Client: The target is a bacterial DUF2188 domain-containing protein, possibly just one domain of it. The site spans a helix, neighbouring strands and a loop, and the binder is an antibody Fv.

Target sequence: MPKRVTYDVQRAKEQGGWDVVKERGSTVSHHNTKEPAIESAVRRAKQESLGEVRIKGLDGKIQDERTYGKDPYPPKG

Starting design: VH: QVHLVQSGAEVKKPGASVKVSCKASGYTLSLGNMHWVRQAPGQRLEWMGWIGAYFGSTRYSQKFQDRVTITRDTSASTAYMELSSLRSEDTAVYYCALSGDYLESSSIHIWGQGTMVTVSS VL: DIVMTQSPDSLAVSLGERATINCKSSQNLFDSNNGKNYLAWYQQKPGQPPKLLFYWASTRESGVPDRFSGSGSGTDFTLTISSLQAEDVAVYYCHQRRYIPLTFGGGTKVEIK

Co-folded model of the target and the binder:
Amino acid sequence: MPKRVTYDVQRAKEQGGWDVVKERGSTVSHHNTKEPAIESAVRRAKQESLGEVRIKGLDGKIQDERTYGKDPYPPKG
Amino acid sequence: QVHLVQSGAEVKKPGASVKVSCKASGYTLSLGNMHWVRQAPGQRLEWMGWIGAYFGSTRYSQKFQDRVTITRDTSASTAYMELSSLRSEDTAVYYCALSGDYLESSSIHIWGQGTMVTVSS
Amino acid sequence: DIVMTQSPDSLAVSLGERATINCKSSQNLFDSNNGKNYLAWYQQKPGQPPKLLFYWASTRESGVPDRFSGSGSGTDFTLTISSLQAEDVAVYYCHQRRYIPLTFGGGTKVEIK
């Protein structure tokens, strides 16, 4: 099974706006509003073999989530 | 600002299905999770499930998981709850309700007016 | 499922007197990651949808009169009406949203004595 890579879209309470956070670790992008943050997380998750986006609300609870997997059967030679 | 308007009352026979609609209107684009909560006469509120605003993922109470389907039509700003295999115990007022980024807690805050569903032979 | 137990089931209070409603959760509602209790209080009058009074146990929703207060943490929570008014006649529900399925208490009907 490919290793799951998770991107969290979450409120940046101290500075405002919305962060995309990879693997509960580093912020990989910051956005003024939520929709661009979601778009960024989706783009990043689609580049992973098995990527996940979790969208958190202002209270930090998950509101929505989606998993993106790469095609396990790429075109054969 | 955000208002939820539900479809009208329904009378159904046991074994039938019902589909209740919930239309969101207002200026804000900050739609959160759309919940469905029912209340039988004189009884407590009972959470049935939700659908997410962005991806449309669903979570259901285990009690209803075999019989409930929550869907949405984003172009119409409308959510739906369908309950199948109706029994007399399903007689209740069915509410749609939003929890979103309106409050720092994201608690359920905005409720529809309720839809009475009566199941009788 | 998280069981929310309210007491009393019914409460009759004279106008101007204190009404106290208790709510006990079968699981801890305090989340150490954000320091908040995922407990809300709702008021419901006949023929109306519920109205949010408090979230995070003790944070008052806008427009809720000062005579209402919410308190408690963990598994034990209280809604207090310091001086009951006629318009406070309603059923009050506690509600947890820490765990799925989301659950409500059985309600406390508040009446004028």

Consultant: All structures and outcomes here are computed rather than measured, so real binding may differ. HC and LC mark the binder's heavy and light chains, each numbered sequentially rather than by an antibody scheme.

Client: The first step pairs HC Phe55Tyr with LC Tyr38Lys. The phenylalanine, in CDR-H2, lies against target Val42, Val53, Ile55 and the strand from Asp64 to Arg66. The tyrosine, in CDR-L1, contacts target Asp59 and Lys61.

Consultant: Computed binding goes down sharply, and the antibody cannot be placed reliably. A hydroxyl may suit that greasy patch poorly, or the new lysine may repel target Lys61, but the edits cannot be separated.

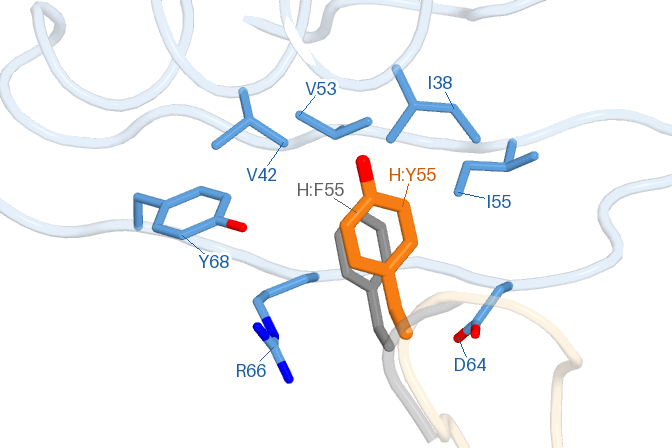
HC Phe55Tyr laid onto the earlier pose near target Val42, Val53 and Ile55, with the old side chain gray, the new one orange and target residues blue. The close-ups each come from a single predicted structure, whose polar contacts are dashed; a bond that most other predictions lack is treated as absent in the text.

Client: What about HC Phe55Trp at that patch, with HC Ser106Trp in CDR-H3? The serine only skims the target loop around Asp59.

Consultant: Predicted affinity is much lower, with no dependable pose. Either tryptophan could be too bulky for the space available.

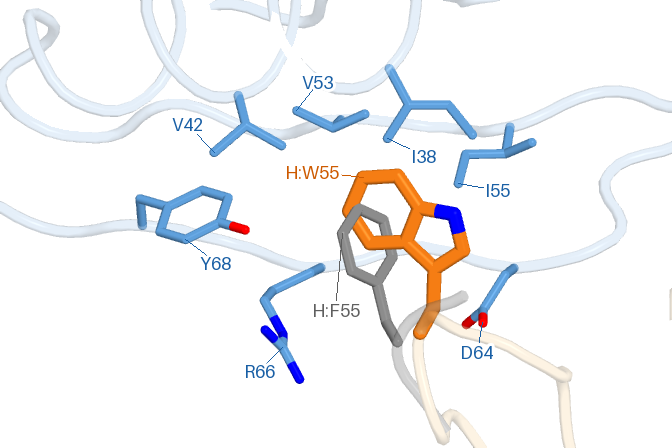
HC Phe55Trp laid onto the earlier pose near target Ile38, Val42, Val53 and Ile55.

Client: Next come HC Gly100His and LC Arg98Trp. The CDR-H3 glycine grazes target Gln63, and the CDR-L3 arginine's backbone hydrogen-bonds to target Lys61.

Consultant: The predicted effect is strongly negative. The tryptophan keeps that bond and rests on Lys61, while the histidine finds no lasting partner. HC Asp101 loses target Leu58, and HC Tyr54 loses target Lys34. Replacing the flexible glycine may distort CDR-H3, though this step does not isolate it.

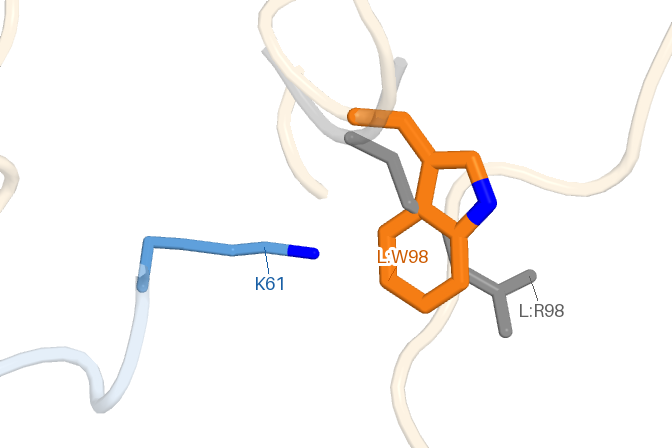
LC Arg98Trp beside target Lys61.

Client: And HC Ala53His alone? This CDR-H2 alanine makes only faint contact with target Asp64.

Consultant: It is a poorer predicted binder. The histidine's backbone bonds to Asp64, and HC Ser57 gains a hydrogen bond to the backbone of target Glu65, so the contacts do not explain the decline.

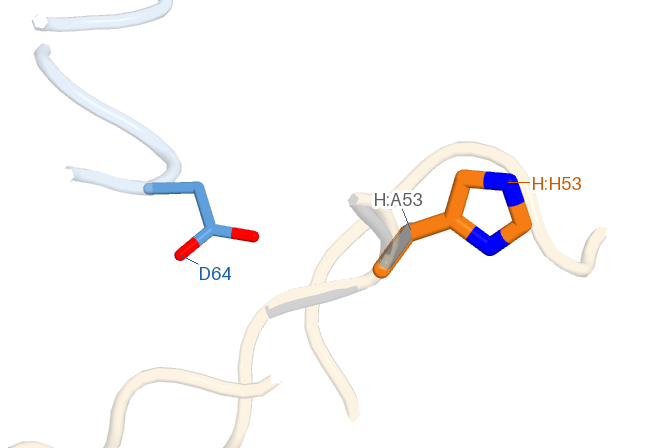
HC Ala53His beside target Asp64.

Client: How about HC Trp50Leu with HC Phe55Leu? The tryptophan brushes target Ile62 and Gln63, and the phenylalanine covers the hydrophobic patch.

Consultant: Computed binding goes far down, and no convincing pose emerges. Shrinking both aromatics may remove target packing along with internal support for the binding loops.

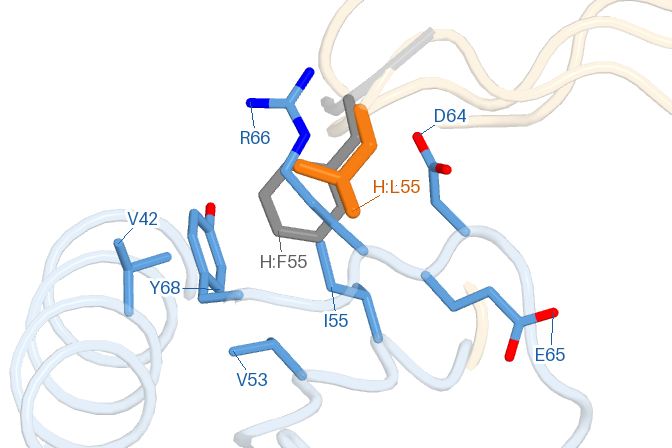
HC Phe55Leu laid onto the earlier pose near target Val42, Val53 and Ile55.

Client: LC Lys36Leu changes a CDR-L1 lysine that has no stable target contact. What happens?

Consultant: Predicted affinity is higher, so this replaces the starting design as the reference, the best so far on which edits are made. The leucine rests against target Asp59, which also gains a hydrogen bond from LC Trp56. HC Phe55 reaches target Ile38, and HC Ser57 bonds to the target's Glu65 backbone. A shorter, neutral side chain may let the loop settle more snugly.

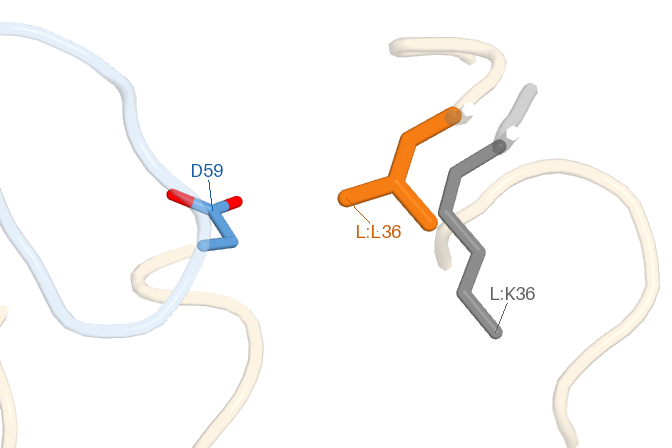
LC Lys36Leu beside target Asp59.

Client: Then LC Asp31Tyr in CDR-L1 and LC Glu61Ala in CDR-L2? Neither original residue touches the target consistently.

Consultant: That is a much poorer predicted binder. Neither replacement engages the target, and LC Trp56 loses its hydrogen bond to target Asp59, suggesting an indirect effect.

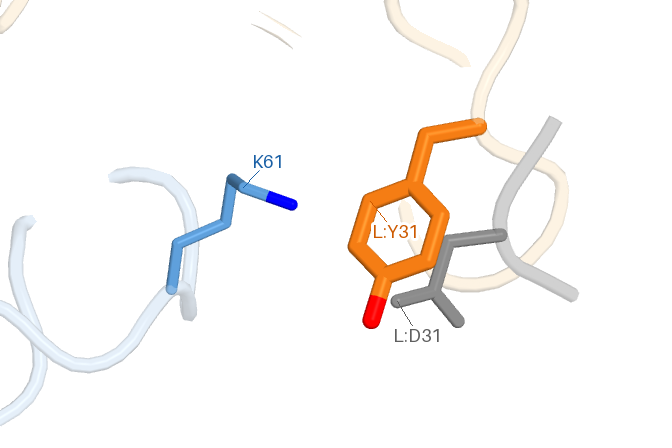
LC Asp31Tyr, from the paired edit, with target Lys61.

Client: What does LC Asp31Tyr do by itself, at that same noncontacting position?

Consultant: Computed binding again goes down steeply, so this edit suffices for a large loss. The tyrosine still has no steady partner, and LC Trp56 loses both bonding and packing with target Asp59. The binder's aspartate may help shape CDR-L1, or complement the charge of target Lys61 from a distance.

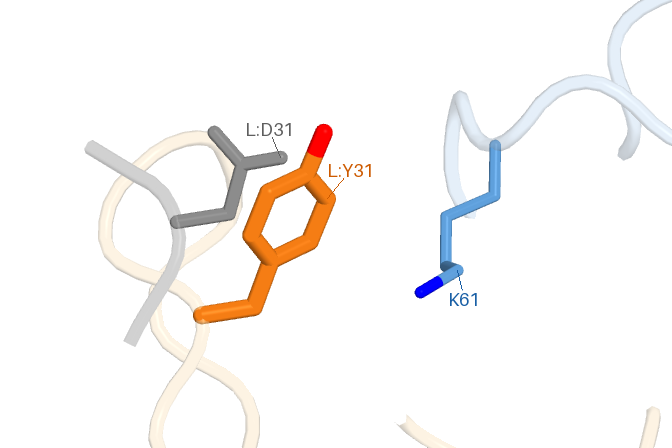
LC Asp31Tyr alone, with target Lys61.

Client: And HC Phe55Leu alone? In the reference, the ring touches target Ile38, Val42, Val53, Ile55 and the Asp64 to Arg66 strand.

Consultant: Predicted affinity is lower. Leucine keeps Ile55 and the strand, including the hydrogen bonds from its own backbone, but loses Ile38, Val42 and Val53. Being hydrophobic seems insufficient without the ring's reach.

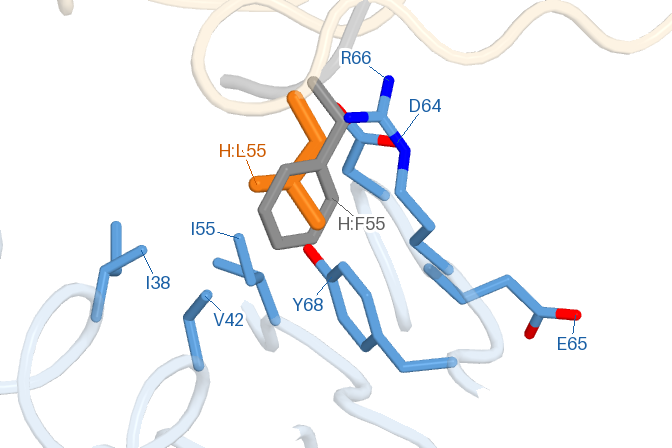
HC Phe55Leu with target Ile38, Val42, Ile55 and Arg66.

Client: Next are HC Asp101Ser and LC Arg98Leu. The aspartate forms a salt bridge with target Lys34 and hydrogen bonds with Gln63 and the Leu58 backbone. The arginine's backbone bonds to target Lys61.

Consultant: The predicted effect is negative, and large. Those bonds vanish, leaving only glancing contacts with Gln63 and Lys61, and HC Phe55 loses target Ile38. Serine has neither aspartate's charge nor its length, a plausible cause, although the leucine may contribute.

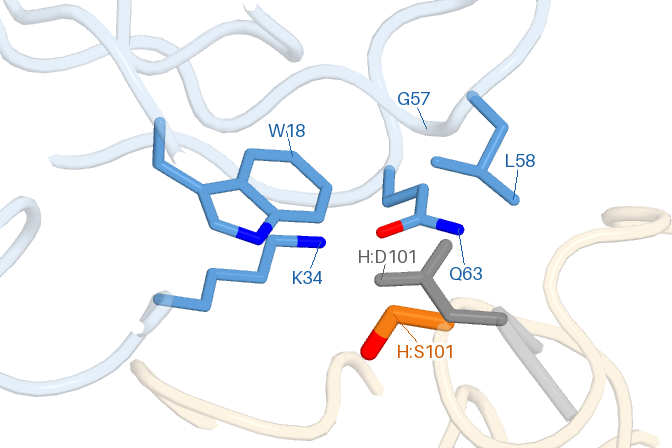
HC Asp101Ser with target Trp18, Lys34, Leu58 and Gln63.

Client: What of LC Leu36His with LC Arg97Gln? The leucine leans on target Asp59, and the CDR-L3 arginine forms a salt bridge with it.

Consultant: Computed binding goes up, and both edits enter the reference. The histidine only grazes Asp59, and the glutamine only grazes target Lys61. However, HC Ser106 now bonds to Asp59 through both backbone and side chain and lies against Lys61, while HC Asp101 loses its bond to target Leu58. The pair may free Asp59 for a better-placed partner, outweighing the lost salt bridge.

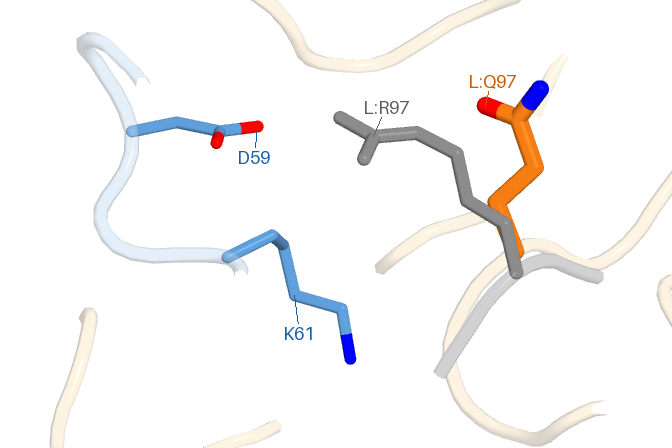
LC Arg97Gln with target Asp59 and Lys61.

Client: Now HC Asn33Gln and HC Ala53Leu. The CDR-H1 asparagine touches target Gln63 and bonds to its backbone, while the alanine just brushes target Asp64.

Consultant: This is a better predicted binder and becomes the reference. Glutamine keeps the Gln63 contacts, and the leucine's backbone bonds to Asp64. HC Leu31 gains target Lys34, HC Asp101 gains target Trp18, and LC Gln97 bonds to target Lys61, while HC Tyr54, HC Gly56 and LC Trp56 give up interactions. Histidine at HC position 53 made that same backbone bond without benefit, so a broader resettling by the pair seems the likelier reason.

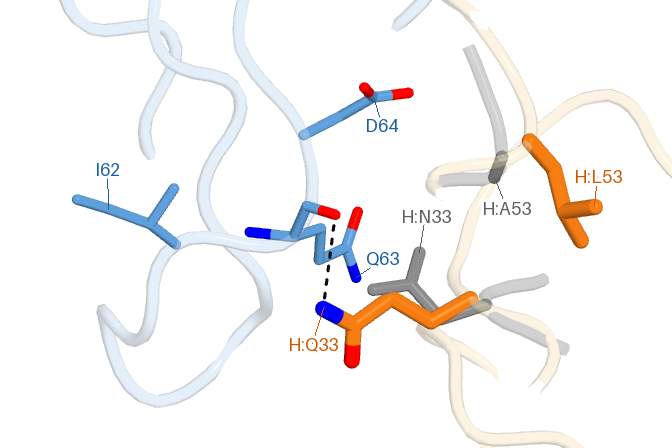
HC Asn33Gln and HC Ala53Leu with target Ile62, Gln63 and Asp64.

Client: How do HC Ser57Thr and HC Thr58Gln fare in CDR-H2? The serine bonds to target Asp64 and the Glu65 backbone, and the original threonine has no regular contact.

Consultant: Predicted affinity is about the same, and the reference stays. The new threonine keeps the Glu65 bond but drops Asp64, and the glutamine picks up nothing lasting.

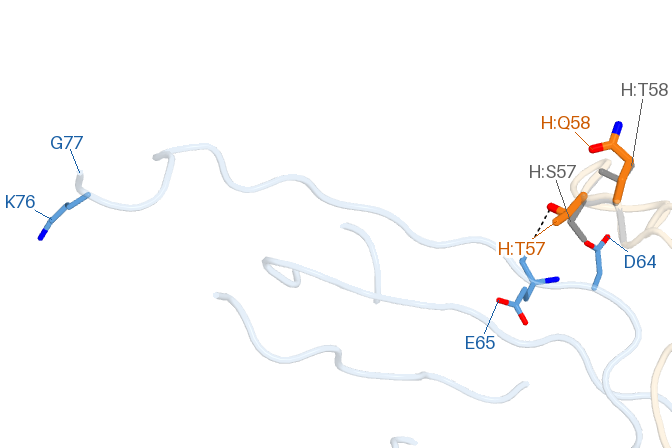
HC Ser57Thr and HC Thr58Gln with target Asp64 and Glu65.

Client: And HC Ser57Thr alone, starting from those same bonds?

Consultant: Computed binding is again essentially unchanged, so the edit is not kept. Only the bond to target Glu65 remains, suggesting that this side chain's bond to Asp64 is dispensable.

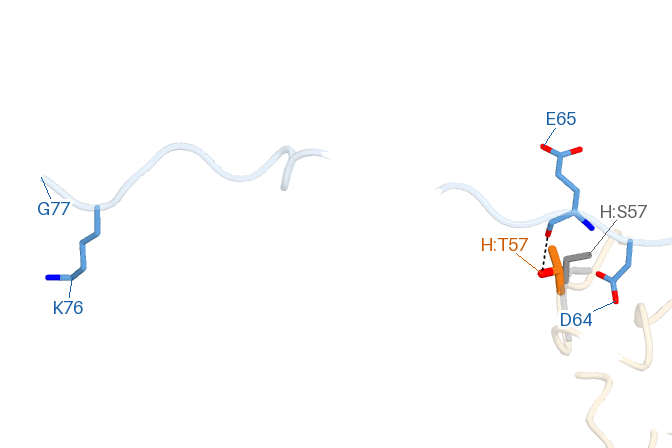
HC Ser57Thr with target Asp64 and Glu65.

Client: Consider HC Gly52Arg with HC Leu53Gln. The glycine lightly touches target Gln63 and Asp64, and the leucine's backbone bonds to Asp64.

Consultant: Predicted affinity is far lower. Arginine gains a salt bridge with Asp64, and LC Tyr38 a bond to target Asp59, but the glutamine lacks the backbone bond. HC Leu31, Ser57 and Asp101 also lose contacts with target Lys34, Glu65 and Trp18, respectively. Bulk replacing glycine may push CDR-H2 out of position, though either edit could be responsible.

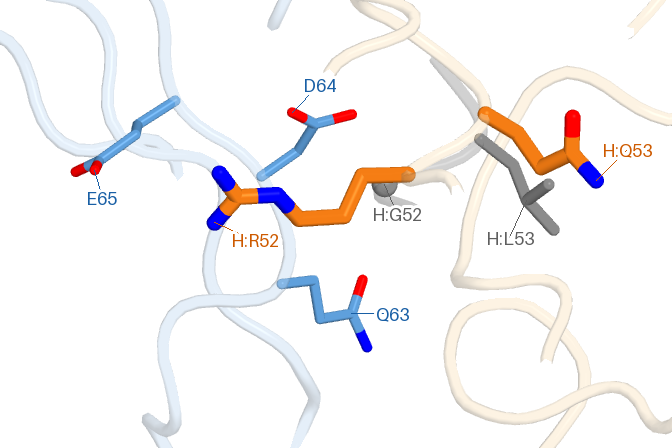
HC Gly52Arg and HC Leu53Gln with target Gln63, Asp64 and Glu65.

Client: What about HC Leu31Ile and LC Asn34Ser? The leucine sits against Lys34 and Glu35 of the target helix, and the asparagine against target Gly60.

Consultant: The predicted effect is roughly neutral, leaving the reference in place. Isoleucine contacts target Lys34 and Ile38, and serine skims target Asp59. Both positions appear to tolerate these modest changes.

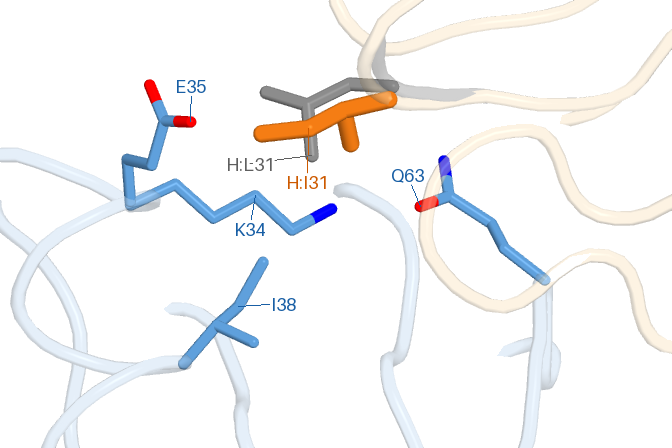
HC Leu31Ile with target Lys34, Glu35 and Ile38.

Client: Then HC Gly52Asn with HC Leu103Val? The glycine grazes target Gln63 and Asp64, and the CDR-H3 leucine grazes target Leu58.

Consultant: This is a far poorer predicted binder, with no reliable placement. It fits a need for glycine at HC position 52, but neither replacement there comes alone.

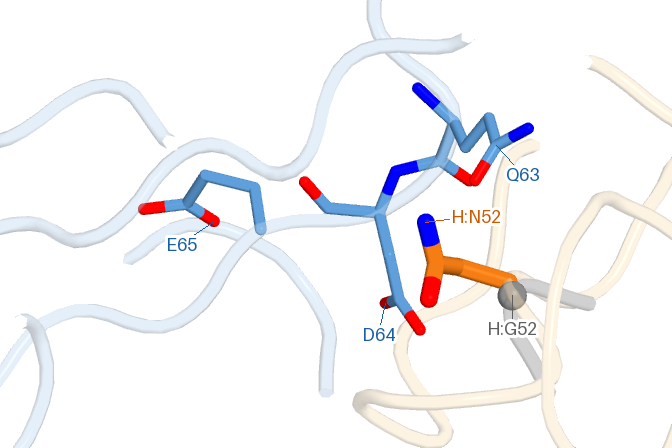
HC Gly52Asn laid onto the earlier pose near target Gln63, Asp64 and Glu65.

Client: And HC Ser57Glu with HC Gly100His? The serine bonds to target Asp64 and Glu65, and the glycine just reaches target Gln63.

Consultant: Computed binding goes down heavily, and the pose is uncertain. Glutamate may be repelled by those acidic residues, and histidine may again disturb CDR-H3.

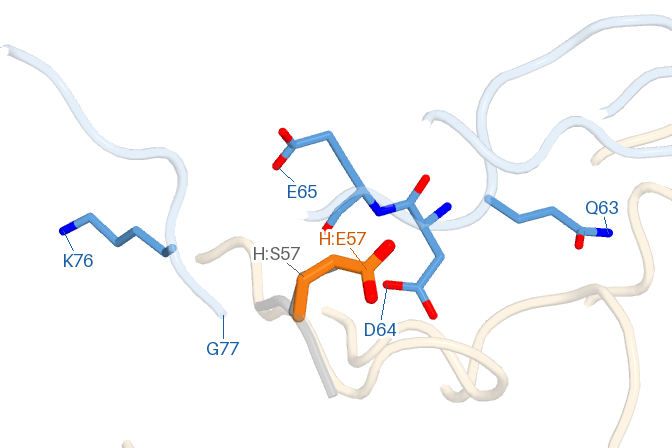
HC Ser57Glu laid onto the earlier pose near target Gln63, Asp64 and Glu65.

Client: Which design comes out best overall?

Consultant: The reference carrying HC Asn33Gln, HC Ala53Leu, LC Lys36His (by way of leucine) and LC Arg97Gln. Its predicted affinity is much higher than the starting design's, and its interface is modelled with confidence.

Final design: VH: QVHLVQSGAEVKKPGASVKVSCKASGYTLSLGQMHWVRQAPGQRLEWMGWIGLYFGSTRYSQKFQDRVTITRDTSASTAYMELSSLRSEDTAVYYCALSGDYLESSSIHIWGQGTMVTVSS VL: DIVMTQSPDSLAVSLGERATINCKSSQNLFDSNNGHNYLAWYQQKPGQPPKLLFYWASTRESGVPDRFSGSGSGTDFTLTISSLQAEDVAVYYCHQQRYIPLTFGGGTKVEIK

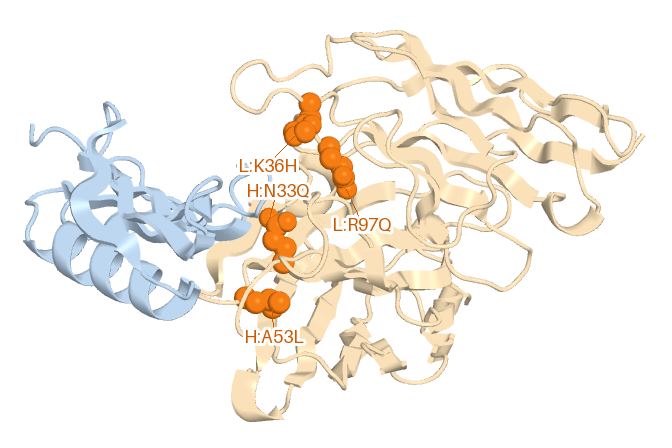
The whole final complex, with the target pale blue, the binder pale orange and side chains that differ from the start as orange spheres.

Client: So what does this target want from a binder?

Consultant: The predictions favor phenylalanine at HC position 55, spanning target Val42, Val53 and Ile55, with HC Tyr54 covering target Ile38. The CDR-H2 backbone bonds to target Asp64 and Arg66, supported by serine or threonine at HC position 57. They also favor acidic HC Asp101 facing target Lys34, and an amide at HC position 33 against target Gln63.

The target loop from Asp59 to Lys61 is held by small, polar HC Ser106, aromatic LC Tyr38 and Trp56, and the CDR-L3 backbone. Histidine and glutamine at LC positions 36 and 97 are favored over the original lysine and arginine, despite the acidic target residue nearby.

The predictions argue directly against leucine at HC position 55, histidine at HC position 53 and tyrosine at LC position 31. Paired edits also caution against enlarging HC Phe55, replacing HC Gly52 or Gly100, and putting an acid at HC position 57. Overall, they favor a close fit across the site over any added salt bridge.